# Editing an antibody Fv against a bacterial addiction module antitoxin

The binder covers a mixed surface on its target, a bacterial addiction module antitoxin. A loop near the N-terminus leads into a valine-rich strand, and neighbouring helices supply hydrophobic and charged side chains.

Target sequence: MTKDEPSIVAVVVTSSFKRELKDLKKRYPSIRVDLEPTIKQLEAGETPGDQISGTGYTVYKVRISNRDAKRGKSGGYRVIYYICTPLKVLLVALYSKSDRSDIPADEVKELIQQANKELETENS

Starting antibody Fv: VH: QVQLVQSGAEVKKPGASVKVSCKGSGYTFSPHKTHWVRQAPGQRLEWIGEIHPFFEITRYNQKFKGRVTLTVDISASTAYMELSSLRSEDTAVYYCARGNRFNPARDIWGQGTLVTVSS VL: DVVMTQSPLSLPVTPGEPASISCRSSQSPPYPYLLLLLNWYLQKPGQSPQLLIYGLSNRASGVPDRFSGSGSGTDFTLKISRVEAEDVGVYYCMQLMQVPRTFGQGTKVEIK

This is the structural model for those sequences.
Amino acid sequence: MTKDEPSIVAVVVTSSFKRELKDLKKRYPSIRVDLEPTIKQLEAGETPGDQISGTGYTVYKVRISNRDAKRGKSGGYRVIYYICTPLKVLLVALYSKSDRSDIPADEVKELIQQANKELETENS
Amino acid sequence: QVQLVQSGAEVKKPGASVKVSCKGSGYTFSPHKTHWVRQAPGQRLEWIGEIHPFFEITRYNQKFKGRVTLTVDISASTAYMELSSLRSEDTAVYYCARGNRFNPARDIWGQGTLVTVSS
Amino acid sequence: DVVMTQSPLSLPVTPGEPASISCRSSQSPPYPYLLLLLNWYLQKPGQSPQLLIYGLSNRASGVPDRFSGSGSGTDFTLKISRVEAEDVGVYYCMQLMQVPRTFGQGTKVEIK
């Protein structure tokens, strides 16, 4: 019998993340397959990656391999996610290392504030 | 108004397949998963599986492994459940439901689709 | 699989009296806050299921305050403080802590 898998945390896609994925998929068609293991980890309640300080939120950055990147190039993805509650995670940023090296804490804070506003509007 | 509208009742022979559609209206096809649940006559509710609308990641009840396929058409706000190799014990009302653990006030169920499997 | 066991399976009630439905899980959640992943549904005759209680104890939108949920460990309870005629139907508990998601057998509440 296959083992039961936990799936306890809702993983919510923000407008910013959706836009970035759409753009990256033009260059990297396998991006959804590359992201899948991390999404499953988040759903299980795991917090992969490293915590980002300086935002005032519980925020992580996780590095994800890019199978479409050519050998010898740094093209891995970075996902920024925010722990809204113990049972809800928001994906707030997605970028390729080839496009930018890092994302400043104040920009992350702004993305989280926008994501929270989106969530309030959707619930109204 | 928010609702999920399912395709109509179906009568199938053993060994056939059925594909049930679940179209959302008045509801943003948001990041919330679509769940599929069935209920055979006089039986409890039975969870079939779920699909994430954006990532299309599926999780299935092992009982149906290899026979069920969940898909979504995001542009049409429609989820699909296909069940193959039908048996008489698959006779049930099949429901789709959308909602999440954070905002259950938006937890809505389709009207149900009766699938009858008989020789 | 997590097995959810309801008791009683049949609950005849007199309008105005309280009712209580028990649900027990075969496994404890790995963390206490995951008890918030237990829902209750009501299926009225001829209707689709509808959410009553989410996250152990929170009433869904439009659900009267006569309904309340509680629990700890593996034991969960749905209470109806004063049963009304519109409350007839089959009540299900559901766990969302693991895949597959599982329902209890159902408790048929009817007016005696």
């Amino acid at each position: 019998m296959t083992k039961d898998e936990p799936s306890i945390v809702a993983v919510v896609v923000t407008s910013s993340f959706k836009r970035e994925l759409k753009d990256l998929k033009k260059r990297y068609p396998s991006i959804r397959v590359d992201l899948e293991p991390t999404i499953k980890q988040l759903e299980a309640g795991e917090t992969p990656g490293d915590q980002i300080s300086g935002t005032g939120y519980t925020v992580y950055k996780v590095r994800i391999s890019n199978r479409d990147a050519k050998r010898g190039k740094s093209g891995g993805y970075r996902v920024i996610y925010y722990i809204c509650t113990p049972l809800k995670v928001l994906l707030v940023a997605l970028y390729s290392k080839s496009d930018r090296s890092d994302i400043p804490a104040d920009e992350v804070k702004e993305l989280i504030q926008q994501a929270n506003k989106e969530l309030e509007t959707e619930n109204s | 108004q928010v609702q999920l509208v399912q395709s109509g009742a179906e009568v199938k022979k053993p060994g056939a397949s059925v594909k049930v559609s679940c179209k959302g209206s008045g509801y943003t096809f948001s990041p919330h998963k679509t769940h599929w649940v069935r209920q055979a006559p006089g039986q409890r509710l039975e969870w079939i599986g779920e699909i994430h609308p954006f990532f299309e990641i599926t999780r299935y009840n092992q009982k149906f492994k290899g026979r069920v396929t969940l898909t979504v058409d995001i542009s049409a706000s429609t989820a699909y459940m296909e069940l193959s190799s039908l048996r008489s014990e698959d006779t049930a009302v099949y429901y789709c439901a959308r909602g999440n653990r954070f905002n259950p006030a938006r937890d809505i169920w389709g009207q149900g689709t009766l699938v009858t499997v008989s020789s | 699989d997590v097995v959810m066991t309801q008791s009683p399976l049949s609950l005849p009630v007199t309008p105005g009296e309280p009712a209580s439905i028990s649900c027990r899980s075969s496994q404890s959640p790995p963390y206490p806050y995951l008890l918030l992943l237990l829902n209750w549904y009501l299926q009225k005759p001829g209707q689709s299921p509808q959410l009553l209680i989410y996250g152990l104890s929170n009433r869904a939108s439009g659900v009267p305050d006569r309904f309340s949920g509680s629990g700890s460990g593996t034991d969960f309870t749905l209470k109806i403080s004063r049963v009304e005629a519109e409350d007839v139907g089959v009540y299900y508990c559901m766990q969302l802590m693991q895949v597959p998601r599982t329902f209890g057998q159902g408790t048929k509440v009817e007016i005696k």

Every structure and every effect on binding here comes from a computer model's assessment of the interface, not from measurement.

Binder residues carry H: for the heavy chain or L: for the light chain, and target residues have no prefix. Numbering runs sequentially along each chain. Each trial is built on, and compared with, the best design so far, called the template.

## Trial 1: P to Q at position H:104 and L to K at position L:34

H:P104 in CDR-H3 has no lasting target contact, while L:L34 in CDR-L1 rests against I8. What happens with glutamine and lysine in their places?

Prediction: The variant is predicted to bind better and becomes the template. H:Q104 hydrogen-bonds to the I8 backbone, and L:K34 still lies against I8. Elsewhere, the hydrogen bonds from H:K33 to S7 and H:H52 to V11 disappear, as does packing between L:L37 and L87. Glutamine offers a donor that proline lacks, which may help, but the edits are not tested separately.

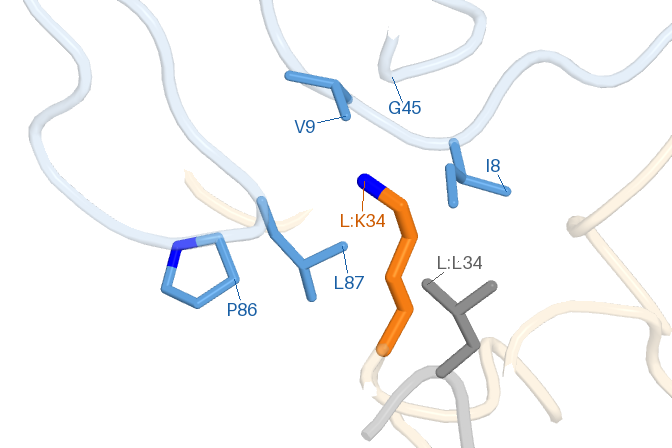
L to K at position L:34 near I8, P86 and L87, with the old side chain gray, the new one orange and target residues blue. The close-ups each come from a single predicted structure, whose polar contacts are dashed; the discussion ignores those that don't recur across predictions.

## Trial 2: T to Q at position H:58

H:T58 in CDR-H2 only grazes K40. How does a longer polar side chain fare?

Prediction: It scores about level with the template, which stays. H:Q58 also just brushes K40, so this side chain probably contributes little.

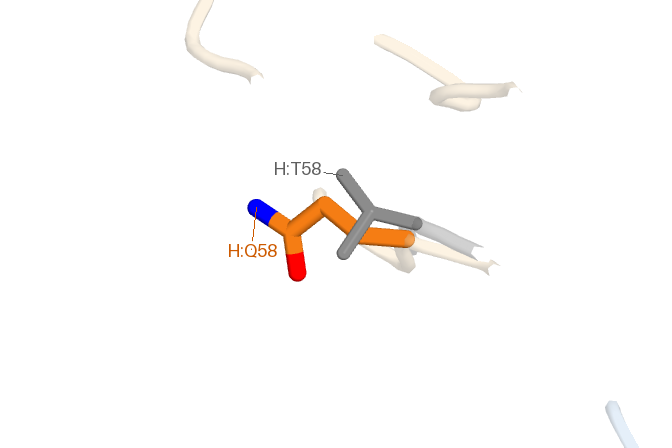
T to Q at position H:58, with no target residue near enough to draw.

## Trial 3: F to Y at position H:54

H:F54 in CDR-H2 nestles among V13, F17, K18 and L21, and its backbone hydrogen-bonds to R32. What does adding a hydroxyl do?

Prediction: The modelled interaction gets weaker, and the edit is dropped. H:Y54 touches V13 and K18 and hydrogen-bonds to K18, but loses F17, L21 and R32. A polar group on a bulky ring may sit poorly in this largely hydrophobic patch.

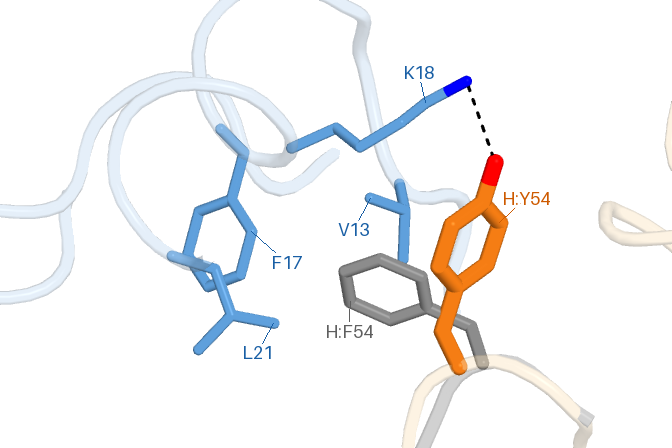
F to Y at position H:54, with V13, F17, K18 and L21.

## Trial 4: P to L at position H:31

H:P31 in CDR-H1 touches V12 in the starting design but has no consistent partner in the template. How does leucine compare?

Prediction: A large predicted gain makes this the new template. H:L31 packs against V13. Its branched hydrocarbon chain probably reaches nonpolar strand surface that the compact proline ring cannot cover.

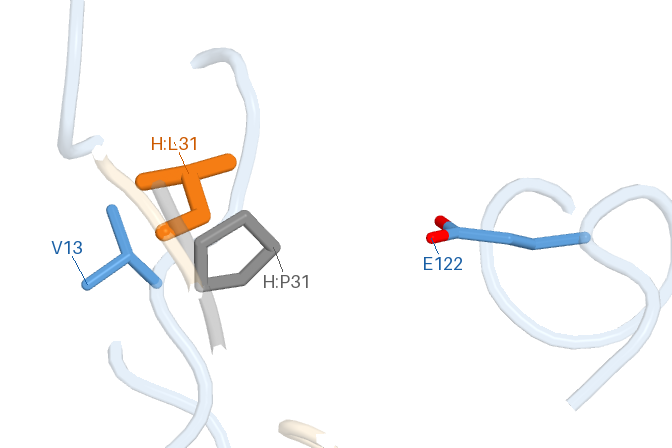
P to L at position H:31, with V13 and E122.

## Trial 5: F to R at position H:54 and Y to D at position L:31

H:F54 contacts V13, F17, K18, L21 and R32, while L:Y31 in CDR-L1 leans on I8. What follows when both rings give way to charged groups?

Prediction: The variant scores far below the template and is discarded. The model cannot place it reliably, so its contacts are unknown. Burying charge against hydrophobic surface is a plausible cost at either position.

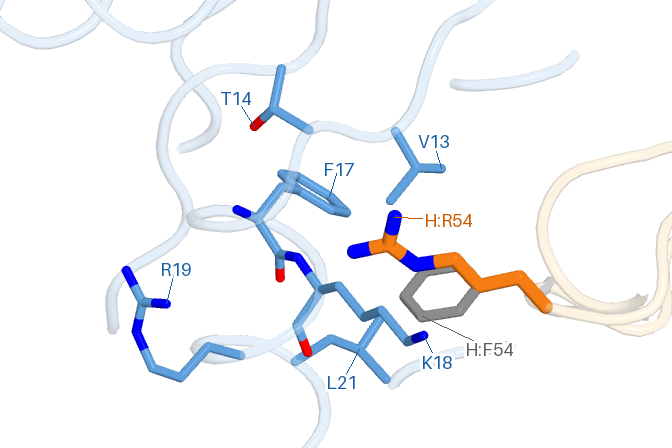
F to R at position H:54, with the variant laid onto the template's pose near V13, F17, K18 and L21.

## Trial 6: F to V at position H:54 and Q to P at position H:104

H:F54 occupies the patch around V13 and F17. H:Q104 bonds to the I8 backbone and touches A10. How do valine and proline fare together?

Prediction: Modelled binding is about unchanged, and the template stands. H:V54 keeps only V13 and the backbone bond to R32, while H:P104 makes no lasting contact. H:L31 shifts from V13 to L119 and E122, and H:T28 bonds to E122. H:E56 leaves R32, and H:R101 loses its bond to V13. The new contacts may offset the lost ones.

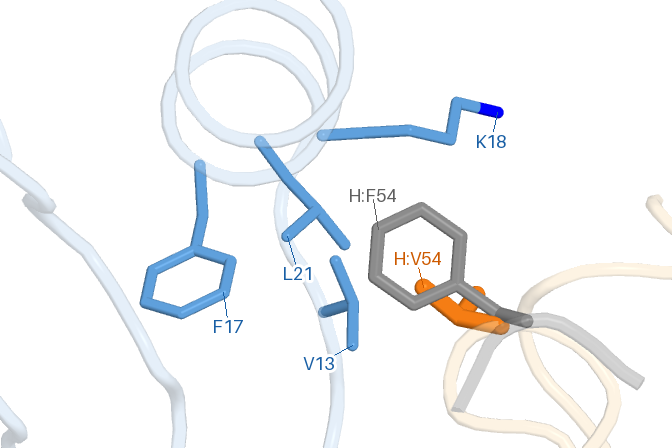
F to V at position H:54, with V13, F17, K18 and L21.

## Trial 7: F to T at position H:54

The H:F54 ring spans V13, F17, K18 and L21. What if a small, branched threonine replaces it as the only edit?

Prediction: The variant scores about the same, so phenylalanine stays. H:T54 retains V13 and the backbone bond to R32, while H:F55 picks up L35 and H:R101 packs against E122. The ring appears dispensable, perhaps because other residues compensate.

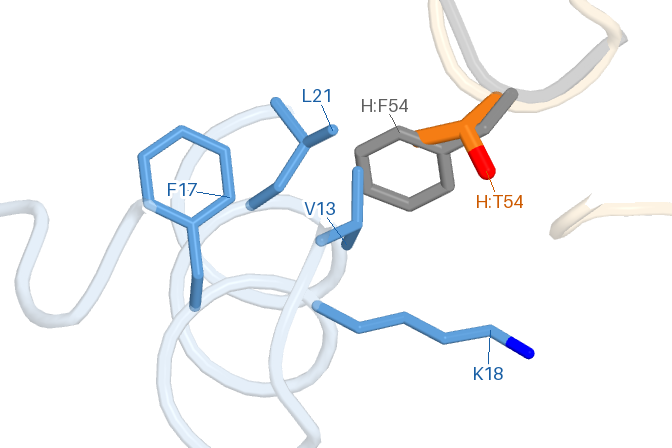
F to T at position H:54, with V13, F17, K18 and L21.

## Trial 8: R to A at position H:101

H:R101 in CDR-H3 hydrogen-bonds to the V13 backbone and forms a salt bridge with E122. What is the effect of alanine here?

Prediction: The variant is predicted to bind far more weakly and is set aside. H:A101 has no stable partner, and packing is lost between H:F102 and E122, H:E56 and R32, and H:R59 and K40. New bonds from H:T28 to E122 and H:H52 to V11 do not make up the difference. Arginine likely ties the loop to strand and helix at once.

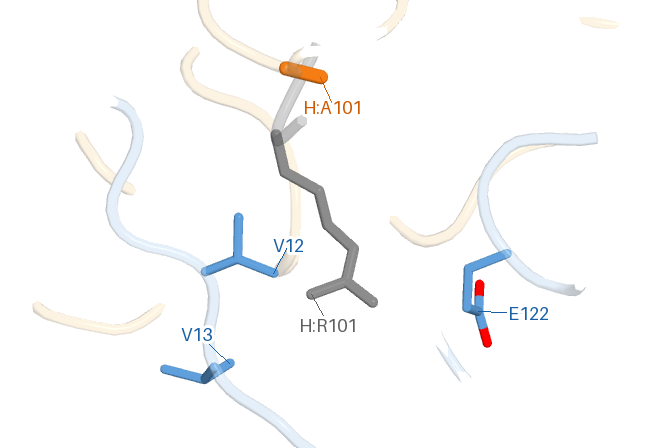
R to A at position H:101, with V12, V13 and E122.

## Trial 9: Q to P at position H:104 and Y to S at position L:31

H:Q104 bonds to the I8 backbone and meets A10, and L:Y31 lies against I8. What do proline and serine bring?

Prediction: They bring a large predicted loss, and neither is kept. H:P104 has no steady contact, and L:S31 scarcely reaches I8. H:R106 gains contact with S124, but H:R101 loses its V13 bond and E122 salt bridge. A looser hold around I8 may unsettle CDR-H3. The same proline is tolerated in trial 6, but with a different companion edit, so neither edit can be blamed alone.

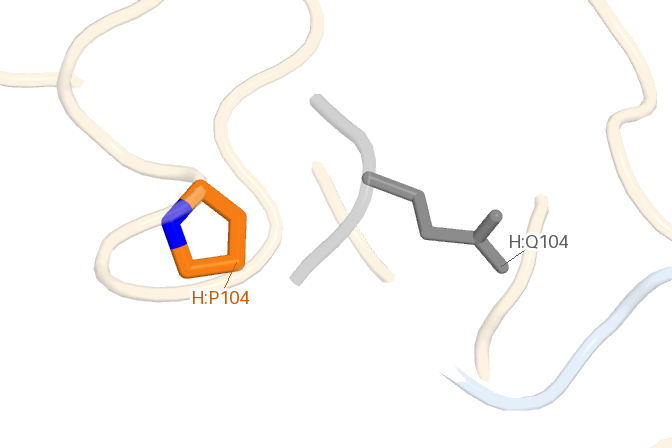
Q to P at position H:104, with the template laid onto the variant's pose and no target residue near enough to draw.

## Trial 10: R to E at position H:101

H:R101 links the V13 backbone with acidic E122. What does reversing its charge do?

Prediction: The variant is predicted to bind worse, so arginine remains. H:E101 rests on A10 instead. H:Q104 loses its I8 bond and H:E56 leaves R32, while H:T28 bonds to E122. Like alanine, glutamate cannot supply arginine's donors or positive charge, which probably explains the loss. The contacts do not clearly show why alanine fares worse.

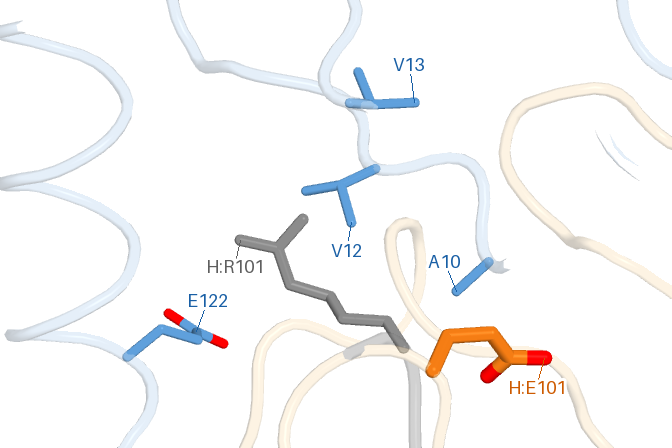
R to E at position H:101, with A10, V12, V13 and E122.

## Trial 11: Q to N at position L:98

L:Q98 in CDR-L3 lies against D4. How does a shorter amide side chain compare?

Prediction: The modelled interaction holds about steady, and the template is retained. L:N98 touches E5 as well as D4. Either amide seems to suit this acidic stretch of loop.

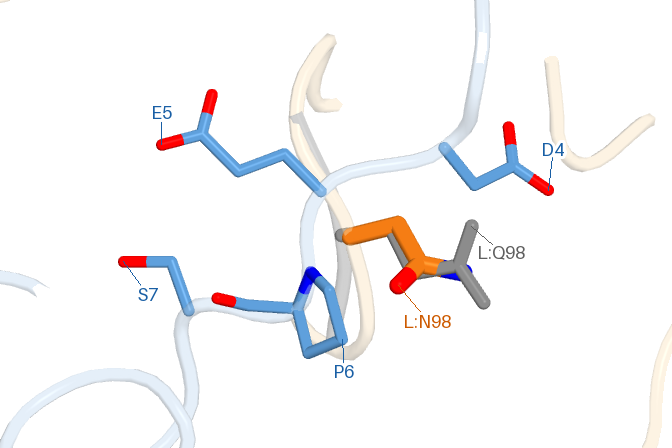
Q to N at position L:98, with D4, E5, P6 and S7.

## Trial 12: F to H at position H:54

H:F54 sits against V13, F17, K18 and L21. What happens with a smaller, more polar ring?

Prediction: The variant scores below the template and is not carried forward. H:H54 keeps V13, K18, L21 and the R32 bond but loses F17, and the backbone bond between L:M97 and S7 disappears. Threonine also loses F17 without a penalty, so the likelier cost is placing a polar ring in this patch, as with tyrosine.

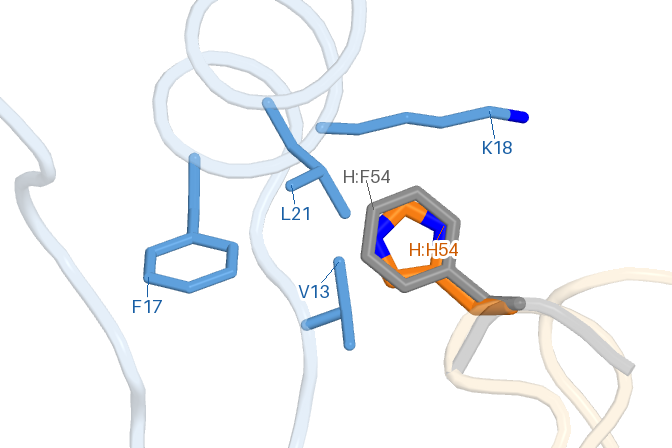
F to H at position H:54, with V13, F17, K18 and L21.

## Trial 13: F to V at position H:55 and I to F at position H:57

In CDR-H2, H:F55 sits among V13, F17, I39 and L91, while H:I57 meets E36 and I39. What if the aromatic and branched side chains trade roles?

Prediction: The modelled interaction gets far weaker, and the edits are dropped. No dependable arrangement of the complex emerges. Valine may underfill the hydrophobic pocket, phenylalanine may crowd the helix, or both.

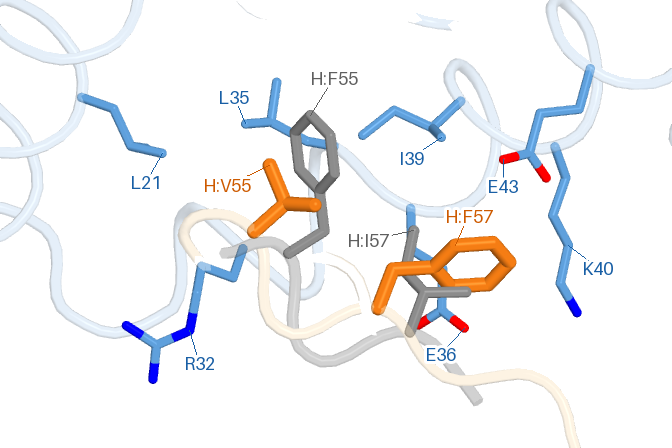
F to V at position H:55 and I to F at position H:57, with L35, E36, I39 and K40.

## Trial 14: K to G at position H:33

H:K33 in CDR-H1 forms a salt bridge with E43. How does glycine fare?

Prediction: The variant is predicted to bind far worse, so lysine stays. H:G33 has no lasting contact, and H:R59 comes away from K40. The missing charge pair is the likely cause, though glycine may also loosen the loop.

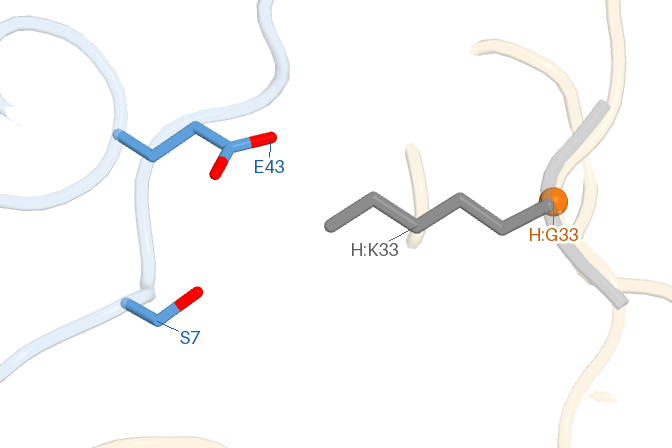
K to G at position H:33, with S7 and E43.

## Trial 15: H to Y at position H:52

H:H52 in CDR-H2 has no consistent target contact in the template. What does tyrosine do here?

Prediction: The variant is predicted to bind more tightly and becomes the template. H:Y52 hydrogen-bonds to the V11 backbone, and H:I57 gains contact with K40. Tyrosine's longer reach probably secures a bond that histidine makes only in some variants.

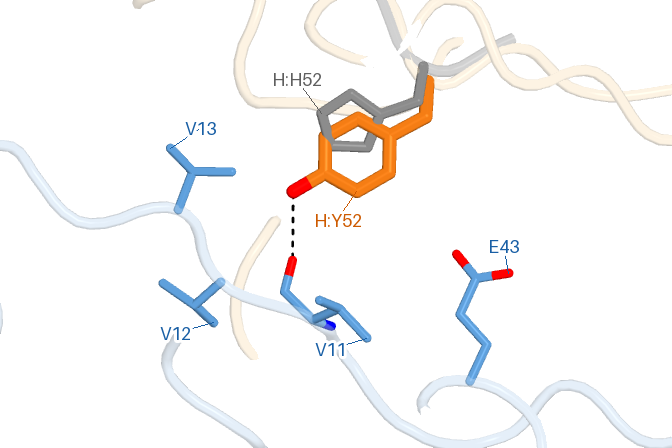
H to Y at position H:52, with V11, V12, V13 and E43.

## The resulting design

The trial 15 variant is the best of the series and scores far above the start, with a confidently modelled interface. It carries P to L at position H:31, H to Y at position H:52, P to Q at position H:104 and L to K at position L:34.

Final sequence: VH: QVQLVQSGAEVKKPGASVKVSCKGSGYTFSLHKTHWVRQAPGQRLEWIGEIYPFFEITRYNQKFKGRVTLTVDISASTAYMELSSLRSEDTAVYYCARGNRFNQARDIWGQGTLVTVSS VL: DVVMTQSPLSLPVTPGEPASISCRSSQSPPYPYKLLLLNWYLQKPGQSPQLLIYGLSNRASGVPDRFSGSGSGTDFTLKISRVEAEDVGVYYCMQLMQVPRTFGQGTKVEIK

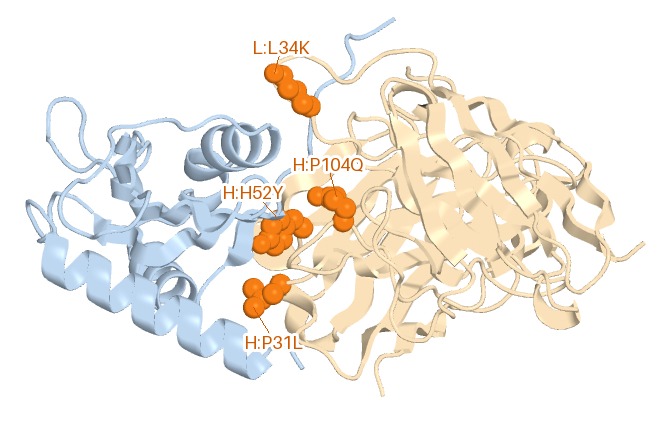
The whole final complex, with the target pale blue, the binder pale orange and side chains that differ from the start as orange spheres.

## What this target wants from a binder

The predictions favor hydrophobic cover over V13 and the neighbouring helices, supplied by H:L31, H:F55 and H:I57, although the last two are tested only together. Position H:54 accepts phenylalanine or the smaller threonine, and valine in a paired edit.

They also favor positive side chains opposite the target's glutamates, with H:K33 facing E43 and H:R101 facing E122. The target's exposed backbone suits long hydrogen-bonding side chains: H:Y52 at V11, H:R101 at V13 and, less certainly, H:Q104 at I8. The light chain covers I8 and L87 with nonpolar surface, while H:58 and L:98 tolerate the polar swaps tried.

The predictions argue against polar rings at H:54, removing the positive side chain at H:33 or H:101, and exchanging the shapes at H:55 and H:57. Replacing L:Y31 with a small polar or acidic residue also calls for caution: both such variants show large predicted losses, though each carries a second edit.